Q: The target is a DUF697 domain-containing protein from a Candidatus Bathyarchaeota archaeon.

Target sequence: MEELELARKRLMEKLHASPEIAPPVRQAFEMLAGATVGHRISKYGVKFGLVPALKATGVPMLRDYADQISRGIVGGISAALLFALRGKWSRIIAWGALFENVEAAINYIEAMIPV

Starting binder: DELEEIAKYMTEIAEELFELIKIAEKELEKKGLGDDPENKPKLKVALLMALKFLKIAQAGEAIALQ

Predicted structure:
């Protein structure tokens, strides 16, 4: 448990130490606003779009792990967009979506372990 | 280069995510739950999530080195 908490702390520190994706937007307000938009797009897109679609397939693995699979998909897309997008706000939004999915992955991994 | 920095960032995130999974697996083994049928699919799903991040980071790193 202590080792797990240290690993989570290291990962969150690296995630919060955002790269110089958009240096002119390091101001706290712009980062907060754009990252929040990306975070909400990812959260609601997974909840109301991908999860219902995967559950509708009827495939047991997709149905049972729809949220986690959706997070992998959206997280991967968000990561790819950081390479592809050049606009300030689109990159901040993509980063917020990536952040949300890494957080979801961390929470899933930690939830596996009984307290 | 901007792409190189992003690739490094993503590689570090992916590596830490794999390490977190490895530690979680060790914690489950300590509790005698490593072979629990409920936990094997969960670990596989977590590995698949982390693998996607790593593959994107590797692709980005390859592009940055061109």
């Amino acid at each position: 448990m202590e080792e797990l908490e240290l690993a989570r702390k290291r990962l969150m520190e690296k995630l919060h130490a955002s790269p110089e994706i958009a240096p002119p937007v390091r101001q706290a307000f712009e980062m907060l606003a754009g990252a929040t938009v990306g975070h909400r797009i990812s959260k609601y897109g997974v909840k109301f779009g991908l999860v219902p679609a995967l559950k509708a397939t009827g495939v047991p693995m997709l149905r049972d792990y729809a949220d986690q699979i959706s997070r992998g998909i959206v997280g991967g897309i968000s990561a790819a967009l950081l390479f592809a997008l050049r606009g300030k706000w689109s990159r901040i939004i993509a980063w917020g979506a990536l952040f949300e999915n890494v957080e979801a992955a961390i929470n899933y991994i930690e939830a596996m372990i009984p307290v | 280069d901007e792409l190189e920095e992003i690739a490094k960032y993503m590689t570090e995130i992916a590596e830490e995510l794999f390490e977190l999974i490895k530690i979680a697996e060790k914690e489950l083994e300590k509790k005698g739950l490593g072979d629990d049928p409920e936990n094997k699919p969960k670990l596989k799903v977590a590995l698949l999530m982390a693998l996607k991040f790593l593959k994107i980071a590797q692709a980005g790193e390859a592009i940055a080195l061109q």

A: Every structure and change in binding here is computed rather than measured.

Q: The first trial is L28I, where the binder's Leu28 rests against the target's Ile113. Is it predicted to hurt or help binding?

A: It hurts. The variant has no reliable modelled placement, so its contacts are unknown. Isoleucine branches closer to the backbone, which may fit this helical position less well.

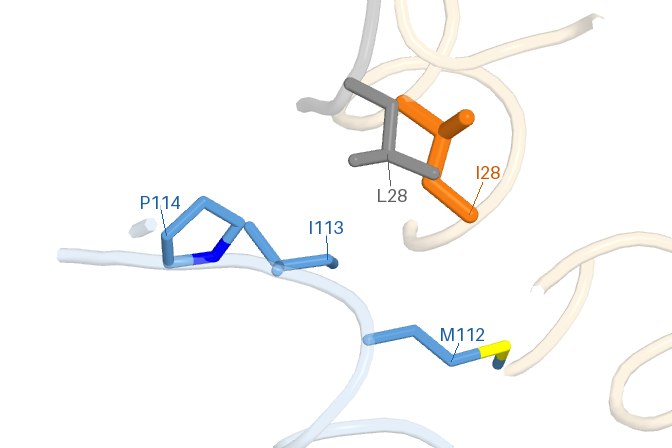
L28I near the target's Met112, Ile113 and Pro114, with the old side chain gray, the new one orange and target residues blue. In every panel, a dashed line is a polar contact in that particular model; only those that persist from model to model count as bonds in the text.

Q: Next come E15N, L20M and K31R. The binder's Glu15 has no lasting contact, Leu20 touches the target's Leu4, Ala7, Arg8, Ile106 and Ile109, and Lys31 meets its Ile113 and Pro114. Is predicted binding lower or higher?

A: Higher, and this becomes the working design. Met20 also reaches the target's Leu11, Arg31 hydrogen-bonds to its Pro114 backbone, and Asn15 stays uninvolved. Flexible methionine and arginine's extra hydrogen-bond donors could each contribute.

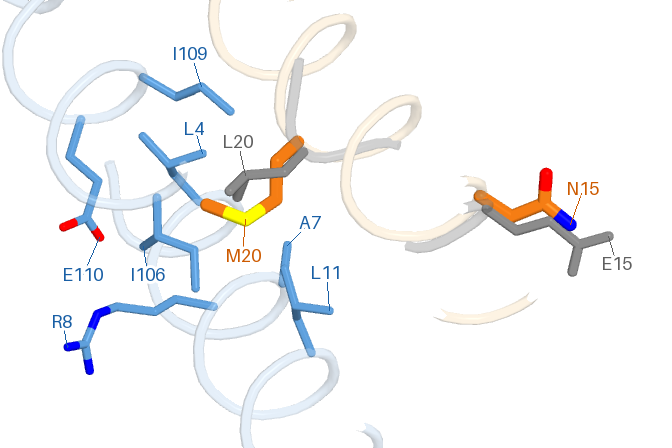
L20M and E15N, with the target's Leu4, Ala7, Arg8, Leu11, Ile106 and Ile109.

Q: The binder's Glu2 forms a salt bridge with the target's Arg91, and Ala24 grazes its Ile109 and Ile113. Would E2R with A24Q give a stronger or weaker predicted binder?

A: Neither; it is comparable, so the working design stands. Gln24 touches the target's Leu4, Ile109 and Ile113 and hydrogen-bonds to the Ile109 backbone. Arg2 meets the target's Glu20 but also its like-charged Arg91, so gains and losses may cancel.

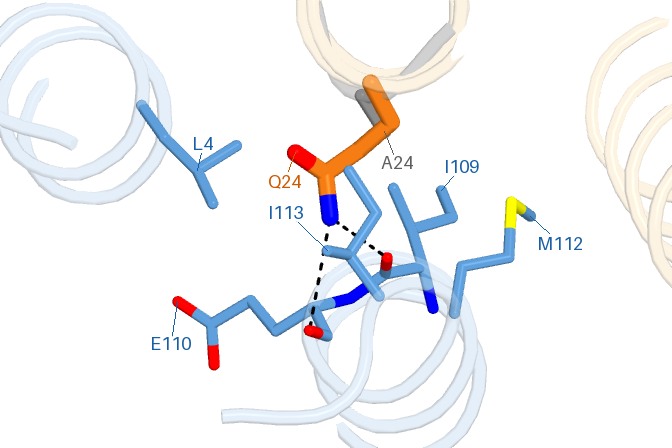
A24Q, with the target's Leu4, Ile109 and Ile113.

Q: The binder's Glu27 lies against the target's Ile113, and Leu33 against its Pro114. Should E27P with L33M hurt or help?

A: The pair is predicted to hurt badly, leaving no trustworthy pose, and is dropped. Proline lacks the backbone hydrogen a helix needs, making it the likelier cause.

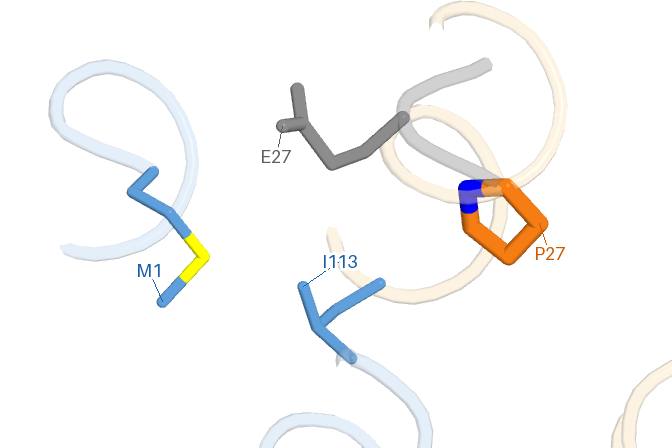
E27P overlaid on the earlier pose, with the target's Met1 and Ile113.

Q: The binder's Val45 contacts the target's Tyr65, Gln68 and Tyr108, and Ile56 its Gly76, Ala79 and Phe83. Is computed binding lower or higher after V45I and I56V?

A: Essentially the same, and neither is kept. Ile45 adds the target's Met61, while Val56 loses its Gly76. Both are modest hydrophobic swaps that seem to be tolerated.

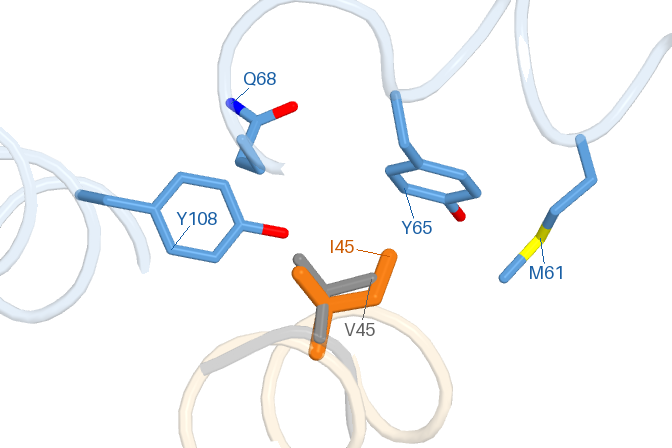
V45I, with the target's Met61, Tyr65, Gln68 and Tyr108.

Q: Now I56V is paired with L48F, at a binder leucine with no consistent target contact. Is the predicted binder stronger or weaker?

A: Stronger, and both join the working design. Phe48 reaches the target's Ile69 and Gly72, while Val56 covers its Gly76, Ala79, Ala80 and Phe83. Glycine leaves room for a ring to lie against a helix, a plausible benefit, though neither substitution is tested alone.

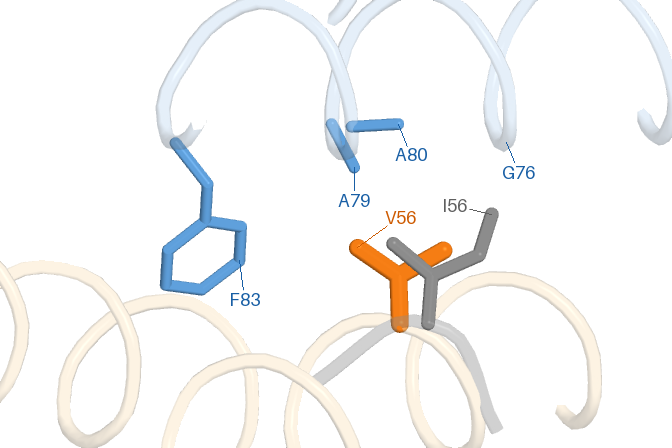
I56V, with the target's Gly76, Ala79, Ala80 and Phe83.

Q: The binder's Met10 touches the target's Ala79, Phe83 and Leu98, Leu43 its Met112, and Val45 its Tyr65, Gln68 and Tyr108. Do M10F, L43R and V45M hurt or help in the prediction?

A: They hurt, and are discarded. Phe10 adds the target's Leu82, Arg43 still meets its Met112, and Met45 loses its Tyr65. That loss, or a charge beside hydrophobic Met112, might be responsible.

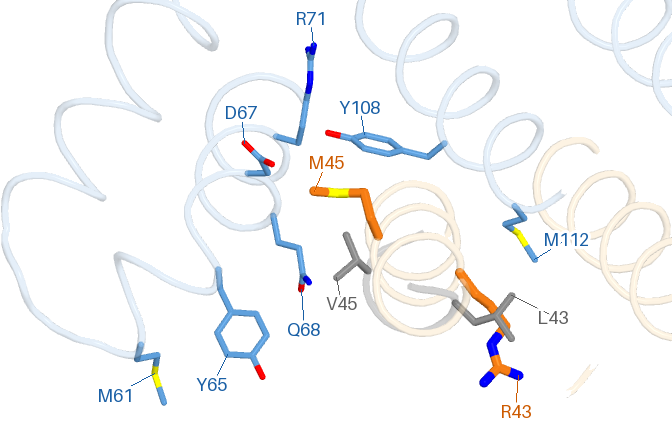
V45M and L43R, with the target's Tyr65, Gln68, Tyr108 and Met112.

Q: The binder's Ala57 just brushes the target's Phe83. Is predicted binding lower or higher after A57G?

A: Neither, and alanine stays. Gly57 makes no regular contact, and neighbouring Val56 loses the target's Gly76. The methyl group apparently contributes little.

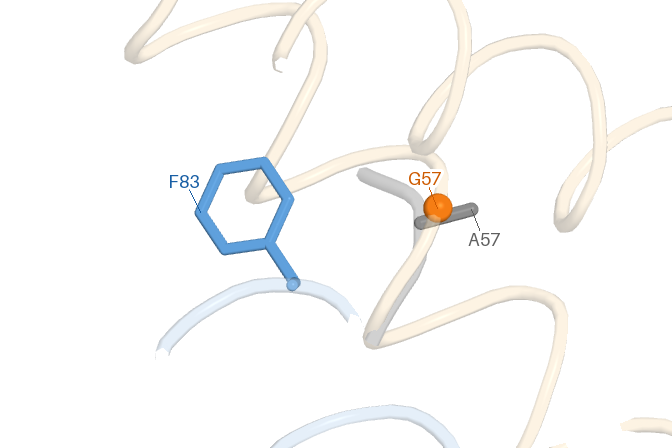
A57G, with the target's Phe83.

Q: The binder's Tyr9 nestles among the target's Leu15, Pro19 and Trp95, hydrogen-bonding to Trp95 and the Leu15 backbone. Its Lys42 lies along the target's Tyr108 and Met112. Would Y9A with K42S be stronger or weaker?

A: Far weaker in the prediction, with no dependable pose, so both are rejected. Alanine cannot supply tyrosine's ring or hydroxyl, and serine lacks lysine's reach. Either loss could matter.

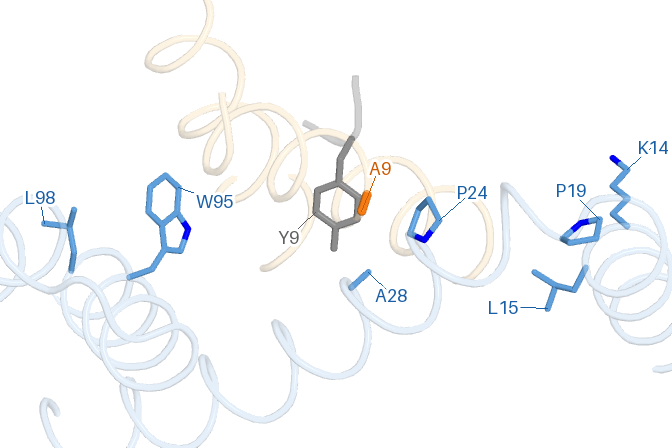
Y9A, with the target's Leu15, Pro19 and Trp95.

Q: What about E2R, I21W and K42Y? The binder's Glu2 pairs with the target's Arg91, Ile21 touches its Ile109, and Lys42 its Tyr108 and Met112. Are they expected to hurt or help?

A: They are predicted to hurt greatly, and none is retained. The binder's placement is uncertain, but two bulky rings might crowd the target helix bearing Tyr108 and Ile109.

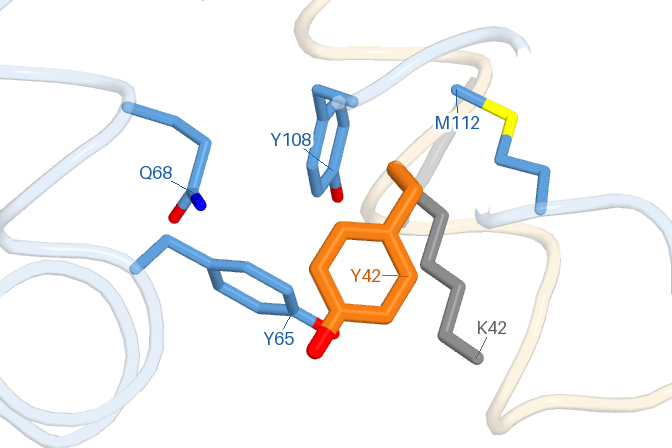
K42Y overlaid on the earlier pose, with the target's Tyr108 and Met112.

Q: Besides Glu2's salt bridge, the binder's Glu16 forms one with the target's Arg10 and touches its Leu11 and Lys14. Val56 covers the target's Gly76, Ala79, Ala80 and Phe83. Is modelled binding lower or higher after E2W, E16Y and V56A?

A: Lower, so the working design holds. Trp2 shifts to the target's Gln27 and Met31, Tyr16 to its Ile106, and Ala56 scarcely reaches the surface. Both salt bridges and the binder's Tyr9 hydrogen bonds vanish, probably outweighing a new bridge from its Asp1 to the target's Arg91.

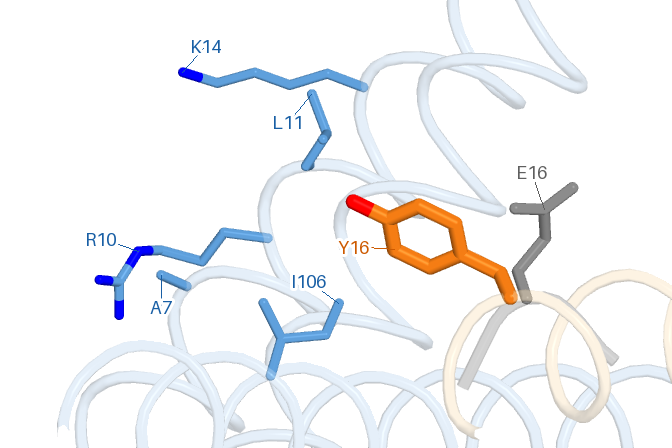
E16Y, with the target's Arg10, Leu11, Lys14 and Ile106.

Q: The binder's Arg31 bonds to the target's Pro114 backbone, Lys42 touches its Tyr108 and Met112, and Met49 its Gln68, Arg71 and Ala105. Do R31K, K42F and M49Q make a stronger or weaker predicted binder?

A: Much weaker, without a credible pose, and they are set aside. Lys31 is tolerated in the starting design, so suspicion leans toward the rigid Phe42 or the more polar Gln49.

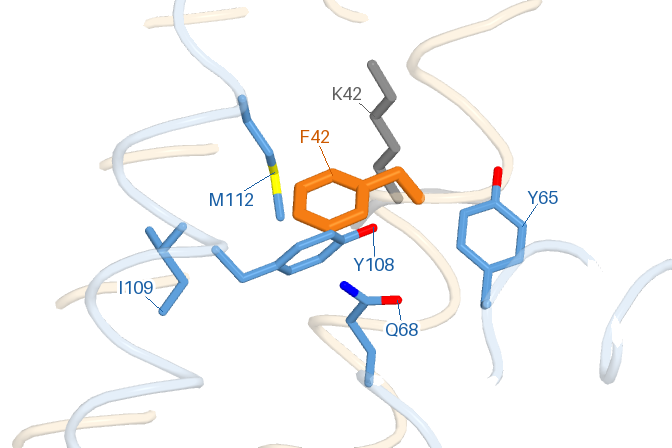
K42F overlaid on the earlier pose, with the target's Gln68, Tyr108 and Met112.

Q: Is E27Y with K42L predicted to hurt or help? The binder's Glu27 contacts the target's Ile113, and Lys42 its Tyr108 and Met112.

A: It hurts severely, gives no reliable placement and is dropped. Lysine's slender chain and charged tip may be hard to replace, although every substitution there so far comes with others.

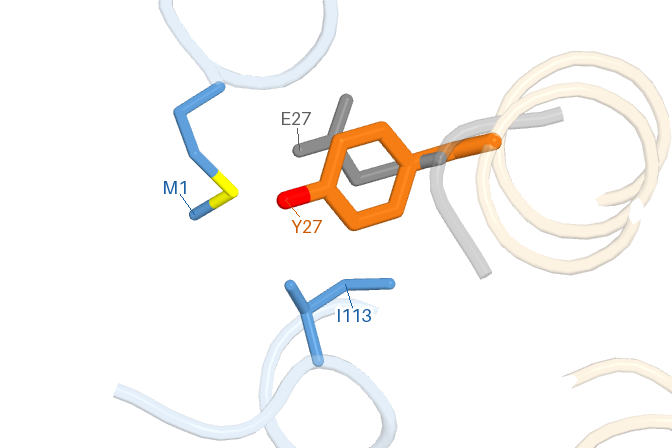
E27Y overlaid on the earlier pose, with the target's Met1 and Ile113.

Q: The binder's Ile13 sits among the target's Leu11, Lys14, Leu15 and Val102, and Glu2 pairs with its Arg91. Is predicted binding lower or higher after E2V and I13D?

A: Far lower, with the pose in doubt, so neither stays. Burying aspartate's charge in a mostly hydrophobic patch is the likely cost, though valine also cannot make the salt bridge.

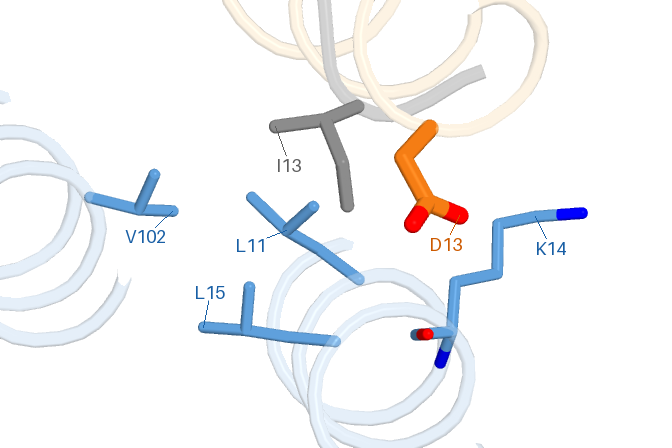
I13D overlaid on the earlier pose, with the target's Leu11, Lys14, Leu15 and Val102.

Q: Would E2R alone, replacing that partner of the target's Arg91, give a stronger or weaker predicted binder?

A: Stronger, and it enters the working design. Arg2 hydrogen-bonds to the backbone of the target's Leu82 and Phe83, and the binder's Lys42 gains a backbone hydrogen bond to the target's Tyr108. These bonds seem to outweigh repulsion from Arg91. The earlier E2R trials include other substitutions, which may mask the benefit.

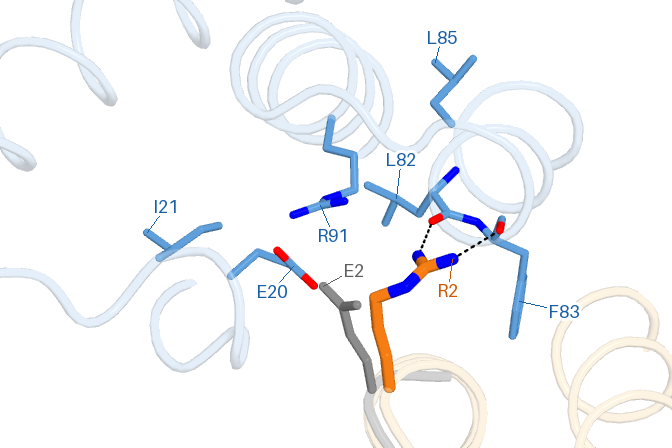
E2R, with the target's Leu82, Phe83 and Arg91.

Q: The binder's Glu5 touches the target's Pro19, and Phe53 its Gly75, Leu98 and Val102. Do E5D and F53I hurt or help predicted binding?

A: They help, and both are carried forward. Asp5 lies by the target's like-charged Glu20, and Ile53 keeps only its Leu98. The binder's Met10 trades the target's Leu98 for Leu82 and Phe83, hinting at repacking, but the contacts do not really explain the gain.

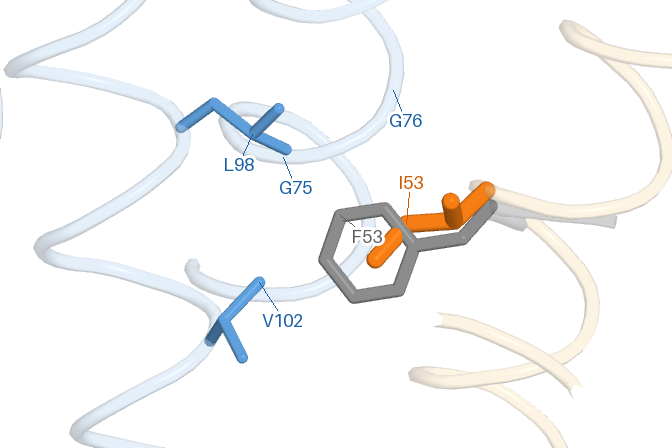
F53I, with the target's Gly75, Leu98 and Val102.

Q: The binder's Ile13 contacts the target's Leu11, Lys14, Leu15 and Val102, and Phe48 its Ile69 and Gly72. Is computed binding lower or higher after I13T and F48W?

A: Much lower, and the pair is rejected. Trp48 keeps the same partners, but Thr13 only skims the target's Leu11, Lys14 and Leu15. Together with the I13D trial, this suggests the site needs hydrophobic bulk.

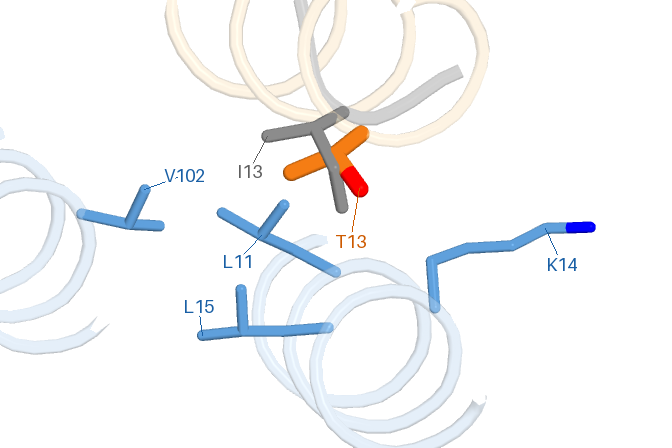
I13T, with the target's Leu11, Lys14, Leu15 and Val102.

Q: The binder's Leu17 touches the target's Leu11. Would L17Y be predicted stronger or weaker?

A: Weaker, so leucine remains. Tyr17 adds the target's Ala105 and Ile109, so lost contacts are not the explanation. Its large ring and polar hydroxyl may suit these nonpolar surroundings poorly.

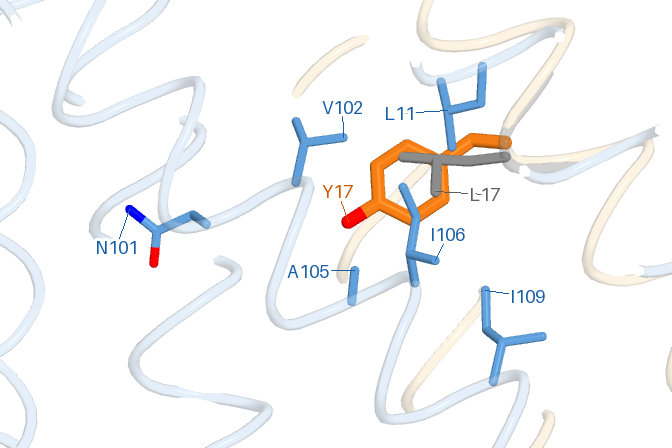
L17Y, with the target's Leu11, Ala105 and Ile109.

Q: The binder's Arg31 hydrogen-bonds to the target's Pro114 backbone. Is R31V expected to hurt or help?

A: It is predicted to hurt greatly, leaving no convincing pose, and is not kept. Valine's short side chain cannot donate that bond. Since lysine is tolerated in the starting design, length or positive charge probably matters here.

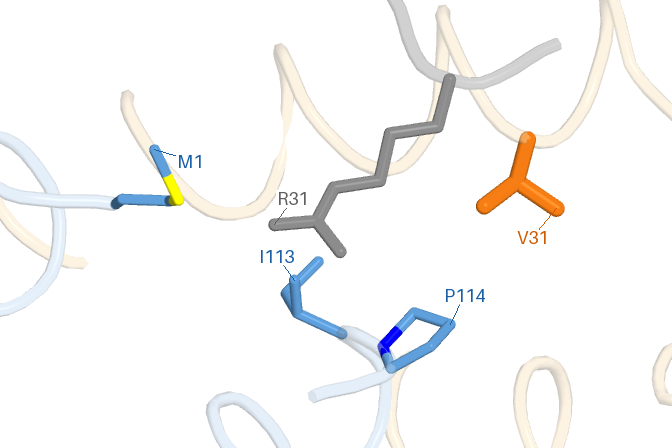
R31V overlaid on the earlier pose, with the target's Ile113 and Pro114.

Q: Which design comes out best?

A: The one carrying E2R, E5D, E15N, L20M, K31R, L48F, F53I and I56V. It is predicted to bind far better than the start, with a confidently modelled interface.

Final binder: DRLEDIAKYMTEIANELFEMIKIAEKELEKRGLGDDPENKPKLKVALFMALKILKVAQAGEAIALQ

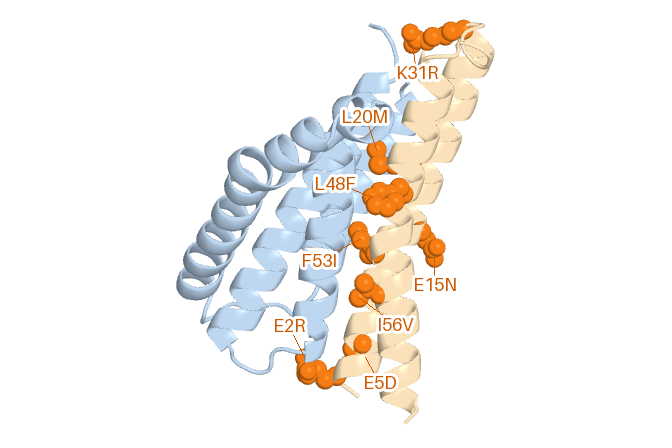
The final complex, with the target pale blue, the binder pale orange and side chains that differ from the start as orange spheres.

Q: What does this target want from a binder?

A: The predictions favor two helices presenting a largely hydrophobic face. On the binder's first helix, Leu3, Ile6 and Met10 gather around the target's Phe83, Ile13 and Leu17 cover its Leu11, and Met20 fits between its Leu4 and Ile109. On the second, Val45, Phe48, Met49, Ile53 and Val56 cover the surface from the target's Tyr65 to Phe83, along with its Leu98 and Ala105.

Long side chains that donate hydrogen bonds are favored at the ends, with the binder's Arg2 reaching the target's Leu82 and Phe83 backbone and Arg31 its Pro114 backbone. The binder's Tyr9 by the target's Trp95, Glu16 by Arg10 and Lys42 by Tyr108 also look worth keeping, though that evidence comes from combined substitutions.

The clearest things to avoid in the binder are isoleucine at 28, tyrosine at 17 and valine at 31, each predicted to weaken binding on its own. Less certainly, the predictions disfavor polar residues at 13, proline within the first helix, and bulky rings at 21 or 42.